# Designing a nanobody against a Nocardia recombinase family protein

The target is a recombinase family protein from Nocardia.

Target sequence: MRYKPAALGYLRCDVSGISQLWDETQVRRLAERFGYDFCGMVVFDPKSGRPPLARLKAQATRLDAEAVIVPSPDHFEGGQIPGSLVKQLDVITVHPEETYARRSMPPLRDLPPVPADGT

Starting nanobody, numbered sequentially rather than by an antibody scheme: QVQLQESGGGLVQPGSSLRLSCAASGFTFSFRSMHWVRQAPGKGPEWVSIIRGSGKNTNYATSVKGRFSISRDNPSKTLYLQMNSLRPEDSAVYYCARPGLARSGGRYKIAFAYRGQGTQVTVSS

Computed backbone of the complex, before any changes:
């Protein structure tokens, strides 16, 4: 079995509301479809009083995650993908399906394909 | 921008060992998984090994497991492949590769978006 790059999910529970389980499911399914090893969700509760992204960044470092997948940009302050987060991780949204690569998206090249591992 | 340079290949006899190196620049090395991929003449590319950013998680293709060892030195931005008990079937150009998201048919998938020029390993009696 081939080994996949790691990804985490992130959501704010106050944004997902009653749809939280659905949002988590869509995040996991997108991670699997993109070819990531999905390592779990980080669910932020604003009632915790903690900074919103601190646990996400710490978990990404601990788990060697290269990407984070979120249900939508609304899960970030002001509906914007944080620049400091993109420096550490590729950020992927489910709705709309968009990818925010670290610093910039590299151009496609004619390179050997990644060997199949559940792509 | 992203640059990868492989070295350490050569012509060796079966049963020999070689250590390949890959010098990386143009990205935060410790934040990215790194791979070795090889391509023999007339064949498609074959995935060999992965190591995650911290160096803690590794895996290997079945054909090399137990003989090859991947490692990295994050301060020097260098990836290694120790190849022991080399066989003629290991003869190939070896590439270090960094995965990236690539768009194909309107969808993103992980691909080997970056690789070096490769280093030749030839194992023959």
């Amino acid at each position: 079995m081939r080994y996949k790059p790691a990804a985490l999910g992130y959501l704010r529970c106050d944004v997902s509301g009653i749809s939280q389980l659905w949002d988590e499911t869509q995040v996991r399914r997108l991670a699997e479809r993109f070819g990531y090893d999905f390592c779990g969700m980080v669910v932020f509760d604003p009632k915790s009083g903690r900074p919103p992204l601190a646990r996400l960044k710490a978990q990404a470092t601990r788990l060697d995650a290269e990407a984070v997948i979120v249900p939508s940009p609304d899960h970030f302050e002001g509906g914007q993908i944080p620049g400091s987060l993109v420096k550490q991780l590729d950020v992927i949204t489910v709705h709309p399906e968009e990818t925010y690569a670290r610093r910039s998206m590299p151009p496609l090249r004619d390179l050997p394909p990644v060997p199949a591992d559940g792509t | 921008q992203v640059q990868l340079q492989e070295s350490g290949g050569g012509l060796v006899q079966p049963g020999s060992s070689l250590r390949l190196s890959c010098a990386a620049s143009g990205f935060t090395f410790s934040f990215r998984s790194m791979h070795w991929v090889r391509q023999a003449p007339g064949k498609g590319p074959e995935w060999v090994s992965i190591i995650r950013g911290s160096g803690k998680n590794t895996n290997y293709a079945t054909s090399v497991k137990g003989r090859f060892s991947i490692s990295r030195d994050n301060p020097s931005k260098t990836l290694y492949l120790q190849m022991n008990s080399l066989r003629p079937e290991d003869s190939a150009v070896y590439y270090c590769a960094r995965p990236g998201l690539a768009r194909s048919g309107g969808r993103y998938k992980i691909a080997f978006a970056y690789r070096g020029q490769g280093t030749q390993v030839t194992v023959s009696s």

All structures and binding outcomes here are computed predictions, not measurements.

## Round 1

Problem: What does p.Leu101Pro do in the binder's CDR3 loop?

Solution: It is expected to reduce affinity, so the starting design remains the running best. Leucine rests against a largely hydrophobic patch formed by target Phe34, Tyr36, Ile92 and Thr99. With proline, the binder cannot be placed reliably. The compact ring probably covers less of the patch and constrains the loop.

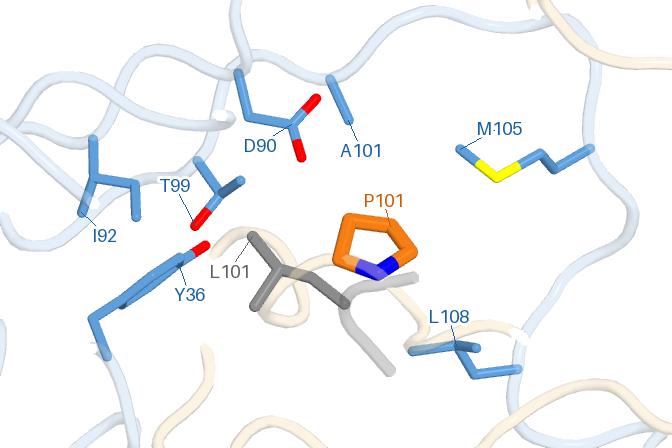
p.Leu101Pro near target Tyr36, Ile92 and Thr99, with the old side chain gray, the new one orange and target residues blue. The close-ups each come from a single predicted structure, whose polar contacts are dashed; only those that persist from model to model count as bonds in the text.

## Round 2

Problem: How does proline fare further along CDR3, as p.Ile110Pro?

Solution: This substitution is predicted to be deleterious and is dropped. Isoleucine contacts target Pro5, Gly35 and Tyr36, while its backbone hydrogen-bonds to that of target Phe34. The variant has no dependable binding position, perhaps because proline, rigid and lacking an amide hydrogen, disrupts that pairing.

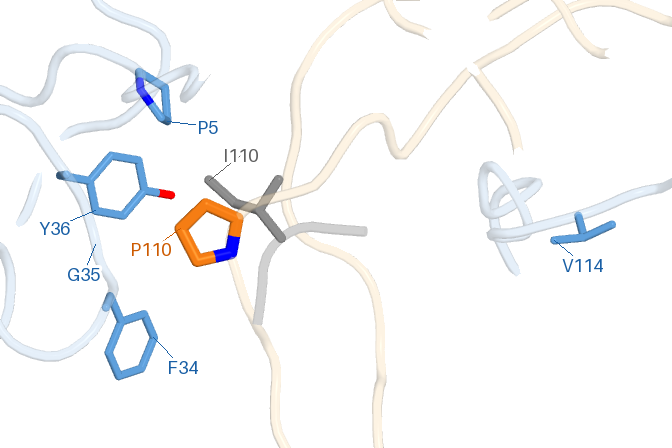
p.Ile110Pro beside target Pro5, Phe34, Gly35 and Tyr36.

## Round 3

Problem: What follows from p.Arg107His in CDR3?

Solution: It is expected to enhance affinity and joins the running best. The binder's arginine lies against target Arg33, putting positive charges together. Histidine, shorter and mostly uncharged, only grazes that residue, which likely relieves repulsion. Binder Pro99 also gains contact with target Pro5.

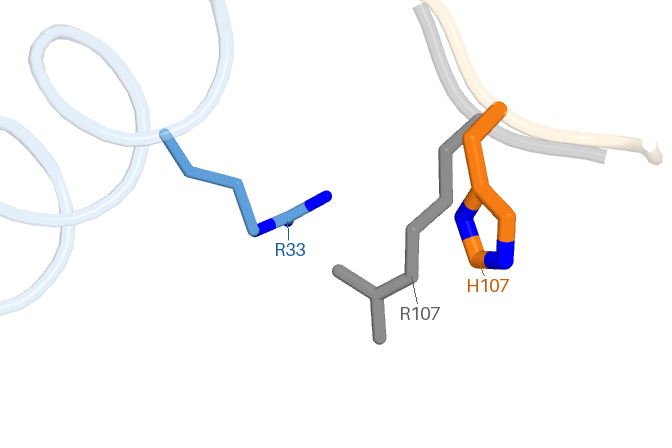
p.Arg107His next to target Arg33.

## Round 4

Problem: With binder His107 in place, what does p.Ile110Pro do?

Solution: It is predicted to destabilize the complex severely and is discarded. Isoleucine keeps its earlier contacts in the running best and also reaches target Val114. Proline again leaves the binding arrangement uncertain, consistent with a need for the backbone bond to target Phe34.

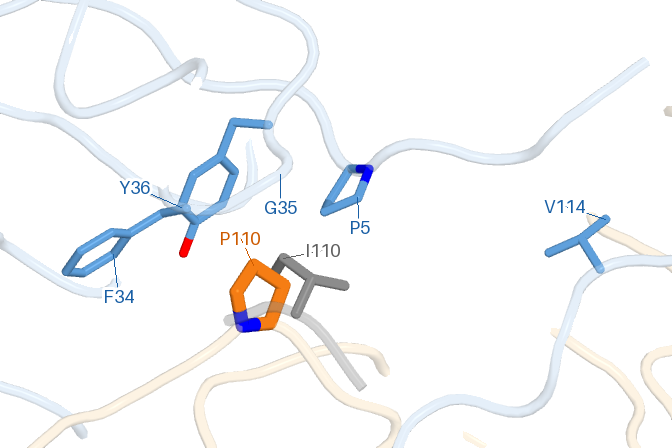
p.Ile110Pro with target Pro5, Phe34, Tyr36 and Val114.

## Round 5

Problem: What is the effect of a larger ring in CDR1, through p.His35Trp?

Solution: The substitution is predicted to be strongly beneficial and is carried forward. Histidine only brushes target Tyr3, whereas tryptophan forms a hydrogen bond with its backbone. The larger indole probably brings a hydrogen-bond donor across a gap that histidine leaves open.

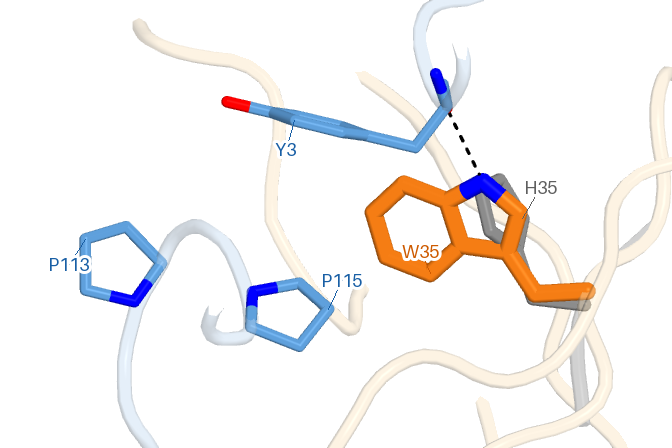
p.His35Trp among target Tyr3, Pro113 and Pro115.

## Round 6

Problem: How does p.Ser54His + p.Leu101Val + p.Arg103Trp, spanning CDR2 and CDR3, compare with the running best?

Solution: The combination is expected to reduce affinity and is not kept. Binder His54 preserves serine's hydrogen bonds to target Asp64 and adds a bond to the backbone of target Thr61. However, the shorter Val101 loses target Ile92 and Met105, and Trp103 gives up arginine's backbone bond to target Leu108.

The binder also shifts, separating its Asn57, Ser104 and Tyr108 from target Asp64, Leu108 and Met105, respectively. The losses seem to outweigh the gain, though no single substitution can be blamed.

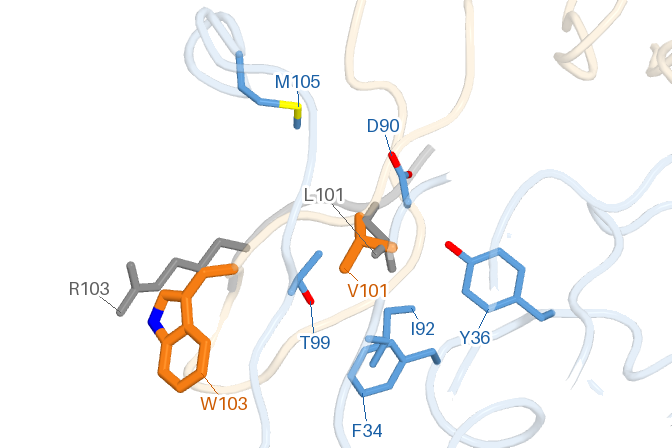
p.Leu101Val + p.Arg103Trp near target Phe34, Tyr36, Ile92 and Met105.

## Round 7

Problem: What happens with p.Gly26Pro in CDR1?

Solution: It is predicted to be neutral, and the running best keeps glycine. Glycine has no lasting contact with the target, and proline merely skims target Arg102. Binder Ala102 and Ser104 lose contact with target Leu108, as does binder Tyr108 with target Met105, suggesting that these contacts contribute little.

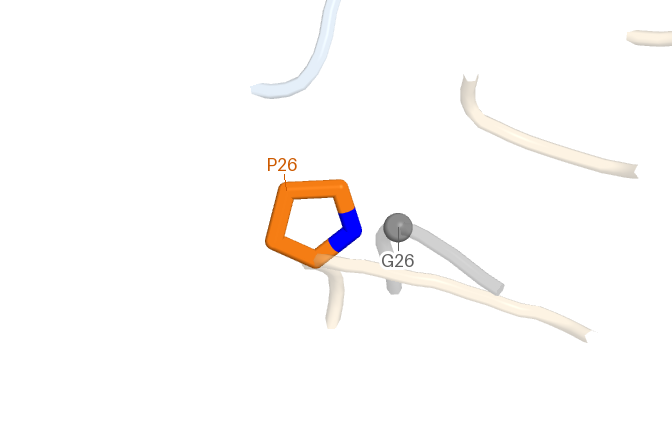
p.Gly26Pro, with no target residue near enough to draw.

## Round 8

Problem: What comes of shortening a CDR3 side chain with p.Ile110Val?

Solution: Affinity is expected to stay about the same, and the running best is unchanged. Valine retains the contacts with target Pro5, Gly35 and Tyr36 and the backbone bond to target Phe34. Both side chains are branched and hydrophobic, and isoleucine's extra carbon appears dispensable.

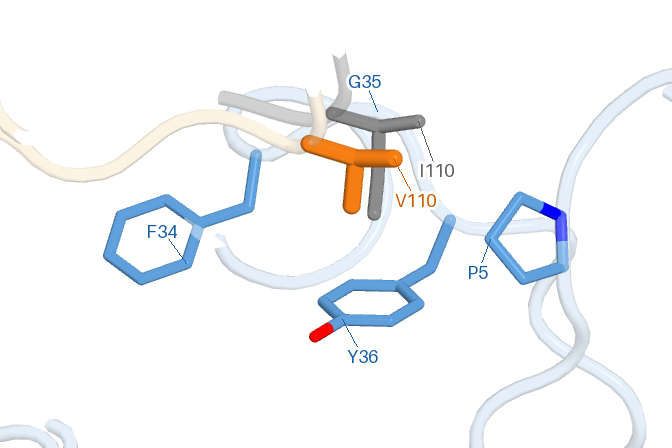
p.Ile110Val beside target Pro5, Phe34, Gly35 and Tyr36.

## Round 9

Problem: How does the design respond to p.Ser33Lys in CDR1?

Solution: Lysine is predicted to be highly deleterious, so serine stays. Serine sits against target Pro5 and hydrogen-bonds to target Glu66 through both backbone and side chain. No trustworthy complex emerges with lysine. Its charge could complement the glutamate, but it is probably too long for this space.

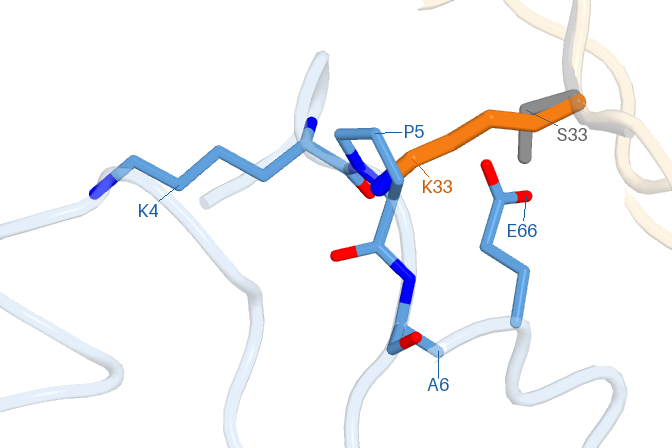
p.Ser33Lys overlaid on the running best's pose, near target Lys4, Pro5 and Glu66.

## Round 10

Problem: What about arginine at the same position, p.Ser33Arg?

Solution: It is expected to reduce affinity sharply and is set aside. Serine's defined bonds to target Glu66 give way to an uncertain placement of the whole binder. Together with lysine, this suggests that fit matters more here than opposite charge.

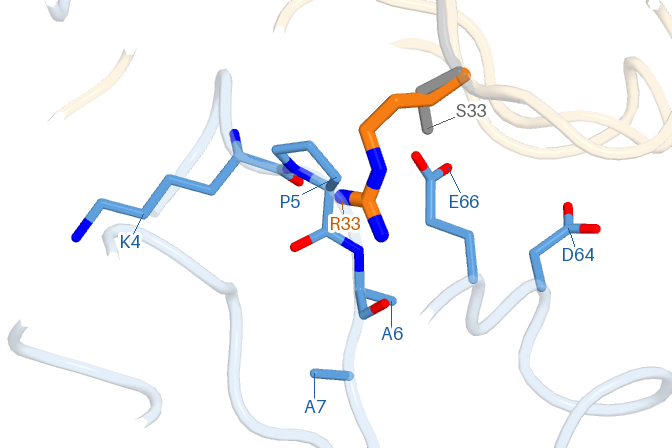
p.Ser33Arg overlaid on the running best's pose, near target Pro5, Asp64 and Glu66.

## Round 11

Problem: What does p.Phe31Leu + p.Ile50Val + p.Leu101Pro do, with a substitution in each CDR?

Solution: The set is predicted to destabilize the complex greatly and is rejected. In the running best, Phe31 meets target Gln88, Ile50 meets target Tyr3 and Lys4, and Leu101 covers the hydrophobic patch. All three side chains shrink, and the variant's contacts cannot be assigned with confidence. Round 1 makes Pro101 a likely contributor, but the others' share is unknown.

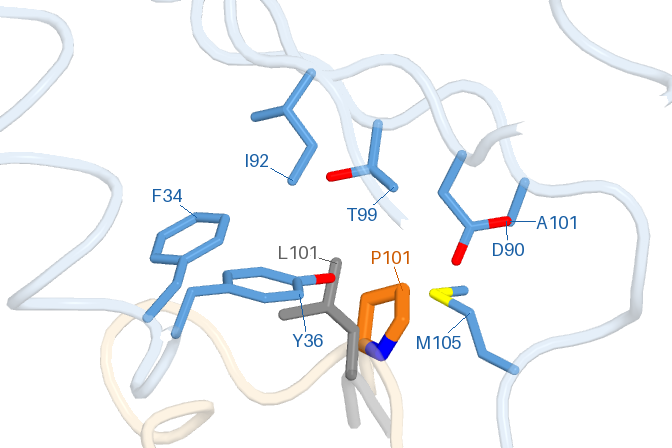
p.Leu101Pro with target Phe34, Tyr36, Ile92 and Thr99.

## Round 12

Problem: How does p.Phe31Leu + p.Trp35His + p.Lys109Arg fare across CDR1 and CDR3?

Solution: It is predicted to be strongly deleterious, leaving the running best as it is. Binder Leu31 keeps only faint contact with target Gln88, and His35 loses the bond to the backbone of target Tyr3. At binder position 109, either residue just brushes target Arg33 and Phe34. Undoing round 5 plausibly explains much of the loss, although this combination does not isolate it.

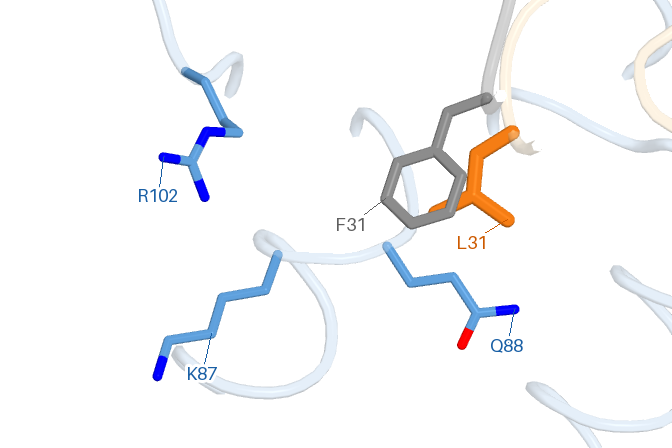
p.Phe31Leu near target Lys87, Gln88 and Arg102.

## Round 13

Problem: What happens when p.Arg32Gln removes a charge from CDR1?

Solution: The change is expected to reduce affinity substantially, so arginine is retained. Arginine forms a salt bridge with target Asp90, despite lying near the positive target Arg102. The glutamine variant has no convincing bound arrangement. The salt bridge is apparently worth more than any relief from repulsion.

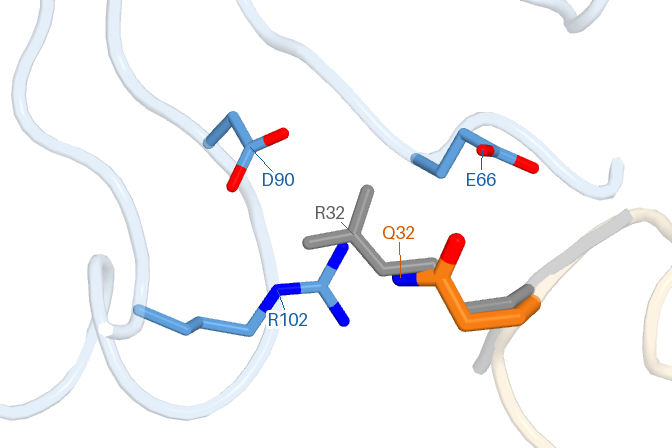
p.Arg32Gln overlaid on the running best's pose, with target Glu66, Asp90 and Arg102.

## Round 14

Problem: What results from p.Gly53Ser + p.Lys109Arg + p.Ile110Val in CDR2 and CDR3?

Solution: Together they are predicted to stabilize the complex, and all three enter the running best. Binder Ser53 hydrogen-bonds to target Asp64, which glycine scarcely reaches. Binder Arg109 stays at the fringe of the interface, and Val110 preserves isoleucine's contacts. Elsewhere, binder Phe31 gains target Lys87, while binder Pro99 loosens from target Pro5.

Since valine alone is predicted to be neutral, the new serine bond is a plausible explanation, but Ser53 is not tested separately.

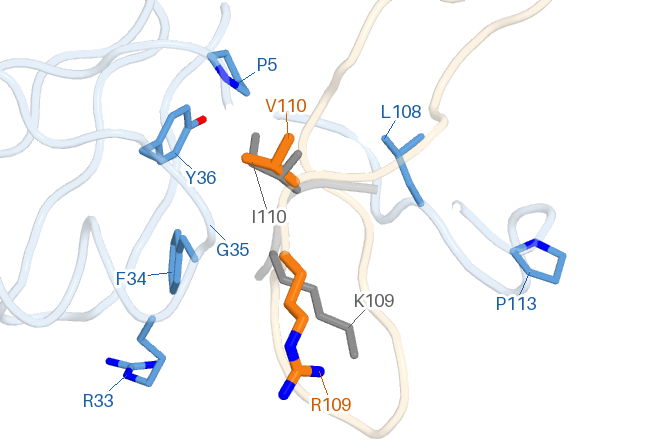
p.Lys109Arg + p.Ile110Val near target Pro5, Arg33, Phe34 and Tyr36.

## Round 15

Problem: What is the effect of p.Ile50Arg in CDR2?

Solution: Arginine is predicted to be severely deleterious and is not adopted. Isoleucine nestles against target Tyr3 and Lys4, whereas the variant cannot be positioned with any certainty. A long, positive side chain may crowd this spot and repel the target lysine.

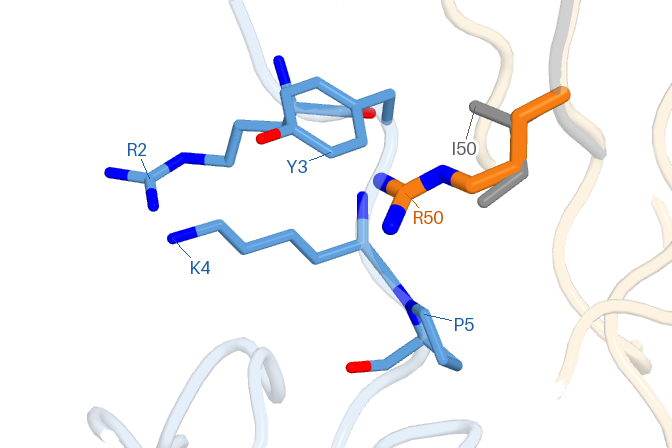
p.Ile50Arg overlaid on the running best's pose, beside target Arg2, Tyr3 and Lys4.

## Round 16

Problem: How does the design respond to p.Phe31Leu + p.Pro99Phe + p.Val110Pro in CDR1 and CDR3?

Solution: The trio is expected to reduce affinity and is dropped. Binder Phe99 fits against target Pro5 and Tyr36, where proline makes little contact, and binder Trp35 and Phe112 gain target Pro5 and Pro115, respectively. Binder Pro110 touches target Phe34 and Gly35 but lacks valine's backbone bond.

Meanwhile, binder Leu31 only skims target Lys87 and Gln88, and binder Leu101 loses target Tyr36 and Ile92. The added packing seems insufficient to offset these losses, though the individual effects cannot be separated.

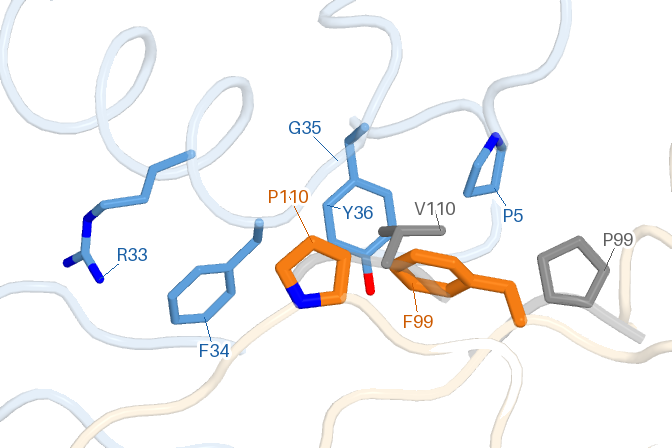
p.Pro99Phe + p.Val110Pro with target Pro5, Phe34, Gly35 and Tyr36.

## Round 17

Problem: What does p.Ala111Leu do in CDR3?

Solution: It is predicted to destabilize the complex greatly, so alanine stays. Alanine lightly touches target Leu111 and Val114, while leucine makes no persistent target contact. So small a contact change does not explain the size of the effect.

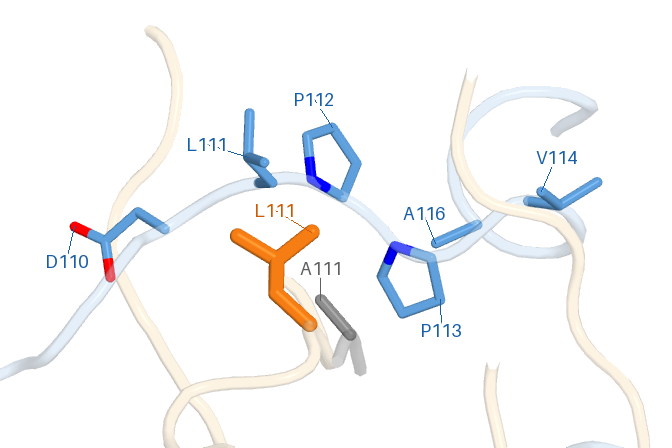
p.Ala111Leu near target Leu111, Pro112, Pro113 and Val114.

## The overall best design

The best design comes from round 14 and carries p.His35Trp + p.Gly53Ser + p.Arg107His + p.Lys109Arg + p.Ile110Val. Its interface is modelled with confidence, and these substitutions together are expected to enhance affinity greatly over the start.

Its sequence: QVQLQESGGGLVQPGSSLRLSCAASGFTFSFRSMWWVRQAPGKGPEWVSIIRSSGKNTNYATSVKGRFSISRDNPSKTLYLQMNSLRPEDSAVYYCARPGLARSGGHYRVAFAYRGQGTQVTVSS

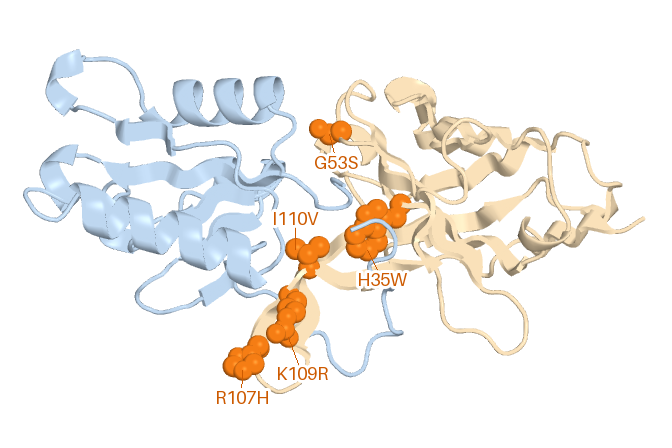
The whole final complex, with the target pale blue, the binder pale orange and side chains that differ from the start as orange spheres.

## What this target wants from a binder

The predictions favor polar partners for the target's acidic residues. In CDR1, Arg32 forms salt bridges with target Glu66 and Asp90, and the small Ser33 hydrogen-bonds to that same glutamate. In CDR2, Arg52 pairs with target Asp37, while Ser53, Ser54 and Asn57 hydrogen-bond to target Asp64, although none of these CDR2 positions is tested alone.

They also favor hydrophobic side chains and bonds to the target's backbone. Binder Leu101 covers the patch around target Phe34 and Tyr36, binder Ile50 lies against target Tyr3 and Lys4, and binder Phe31 meets target Lys87 and Gln88. Tryptophan at binder position 35 reaches the backbone of target Tyr3, and either isoleucine or valine at 110 supports backbone pairing with target Phe34.

On the binder, the predictions argue against proline at 101 or 110, long positive side chains at 33 or 50, loss of the charge at 32, and leucine in place of the small Ala111. At 107, facing target Arg33, they favor a mostly uncharged histidine over arginine.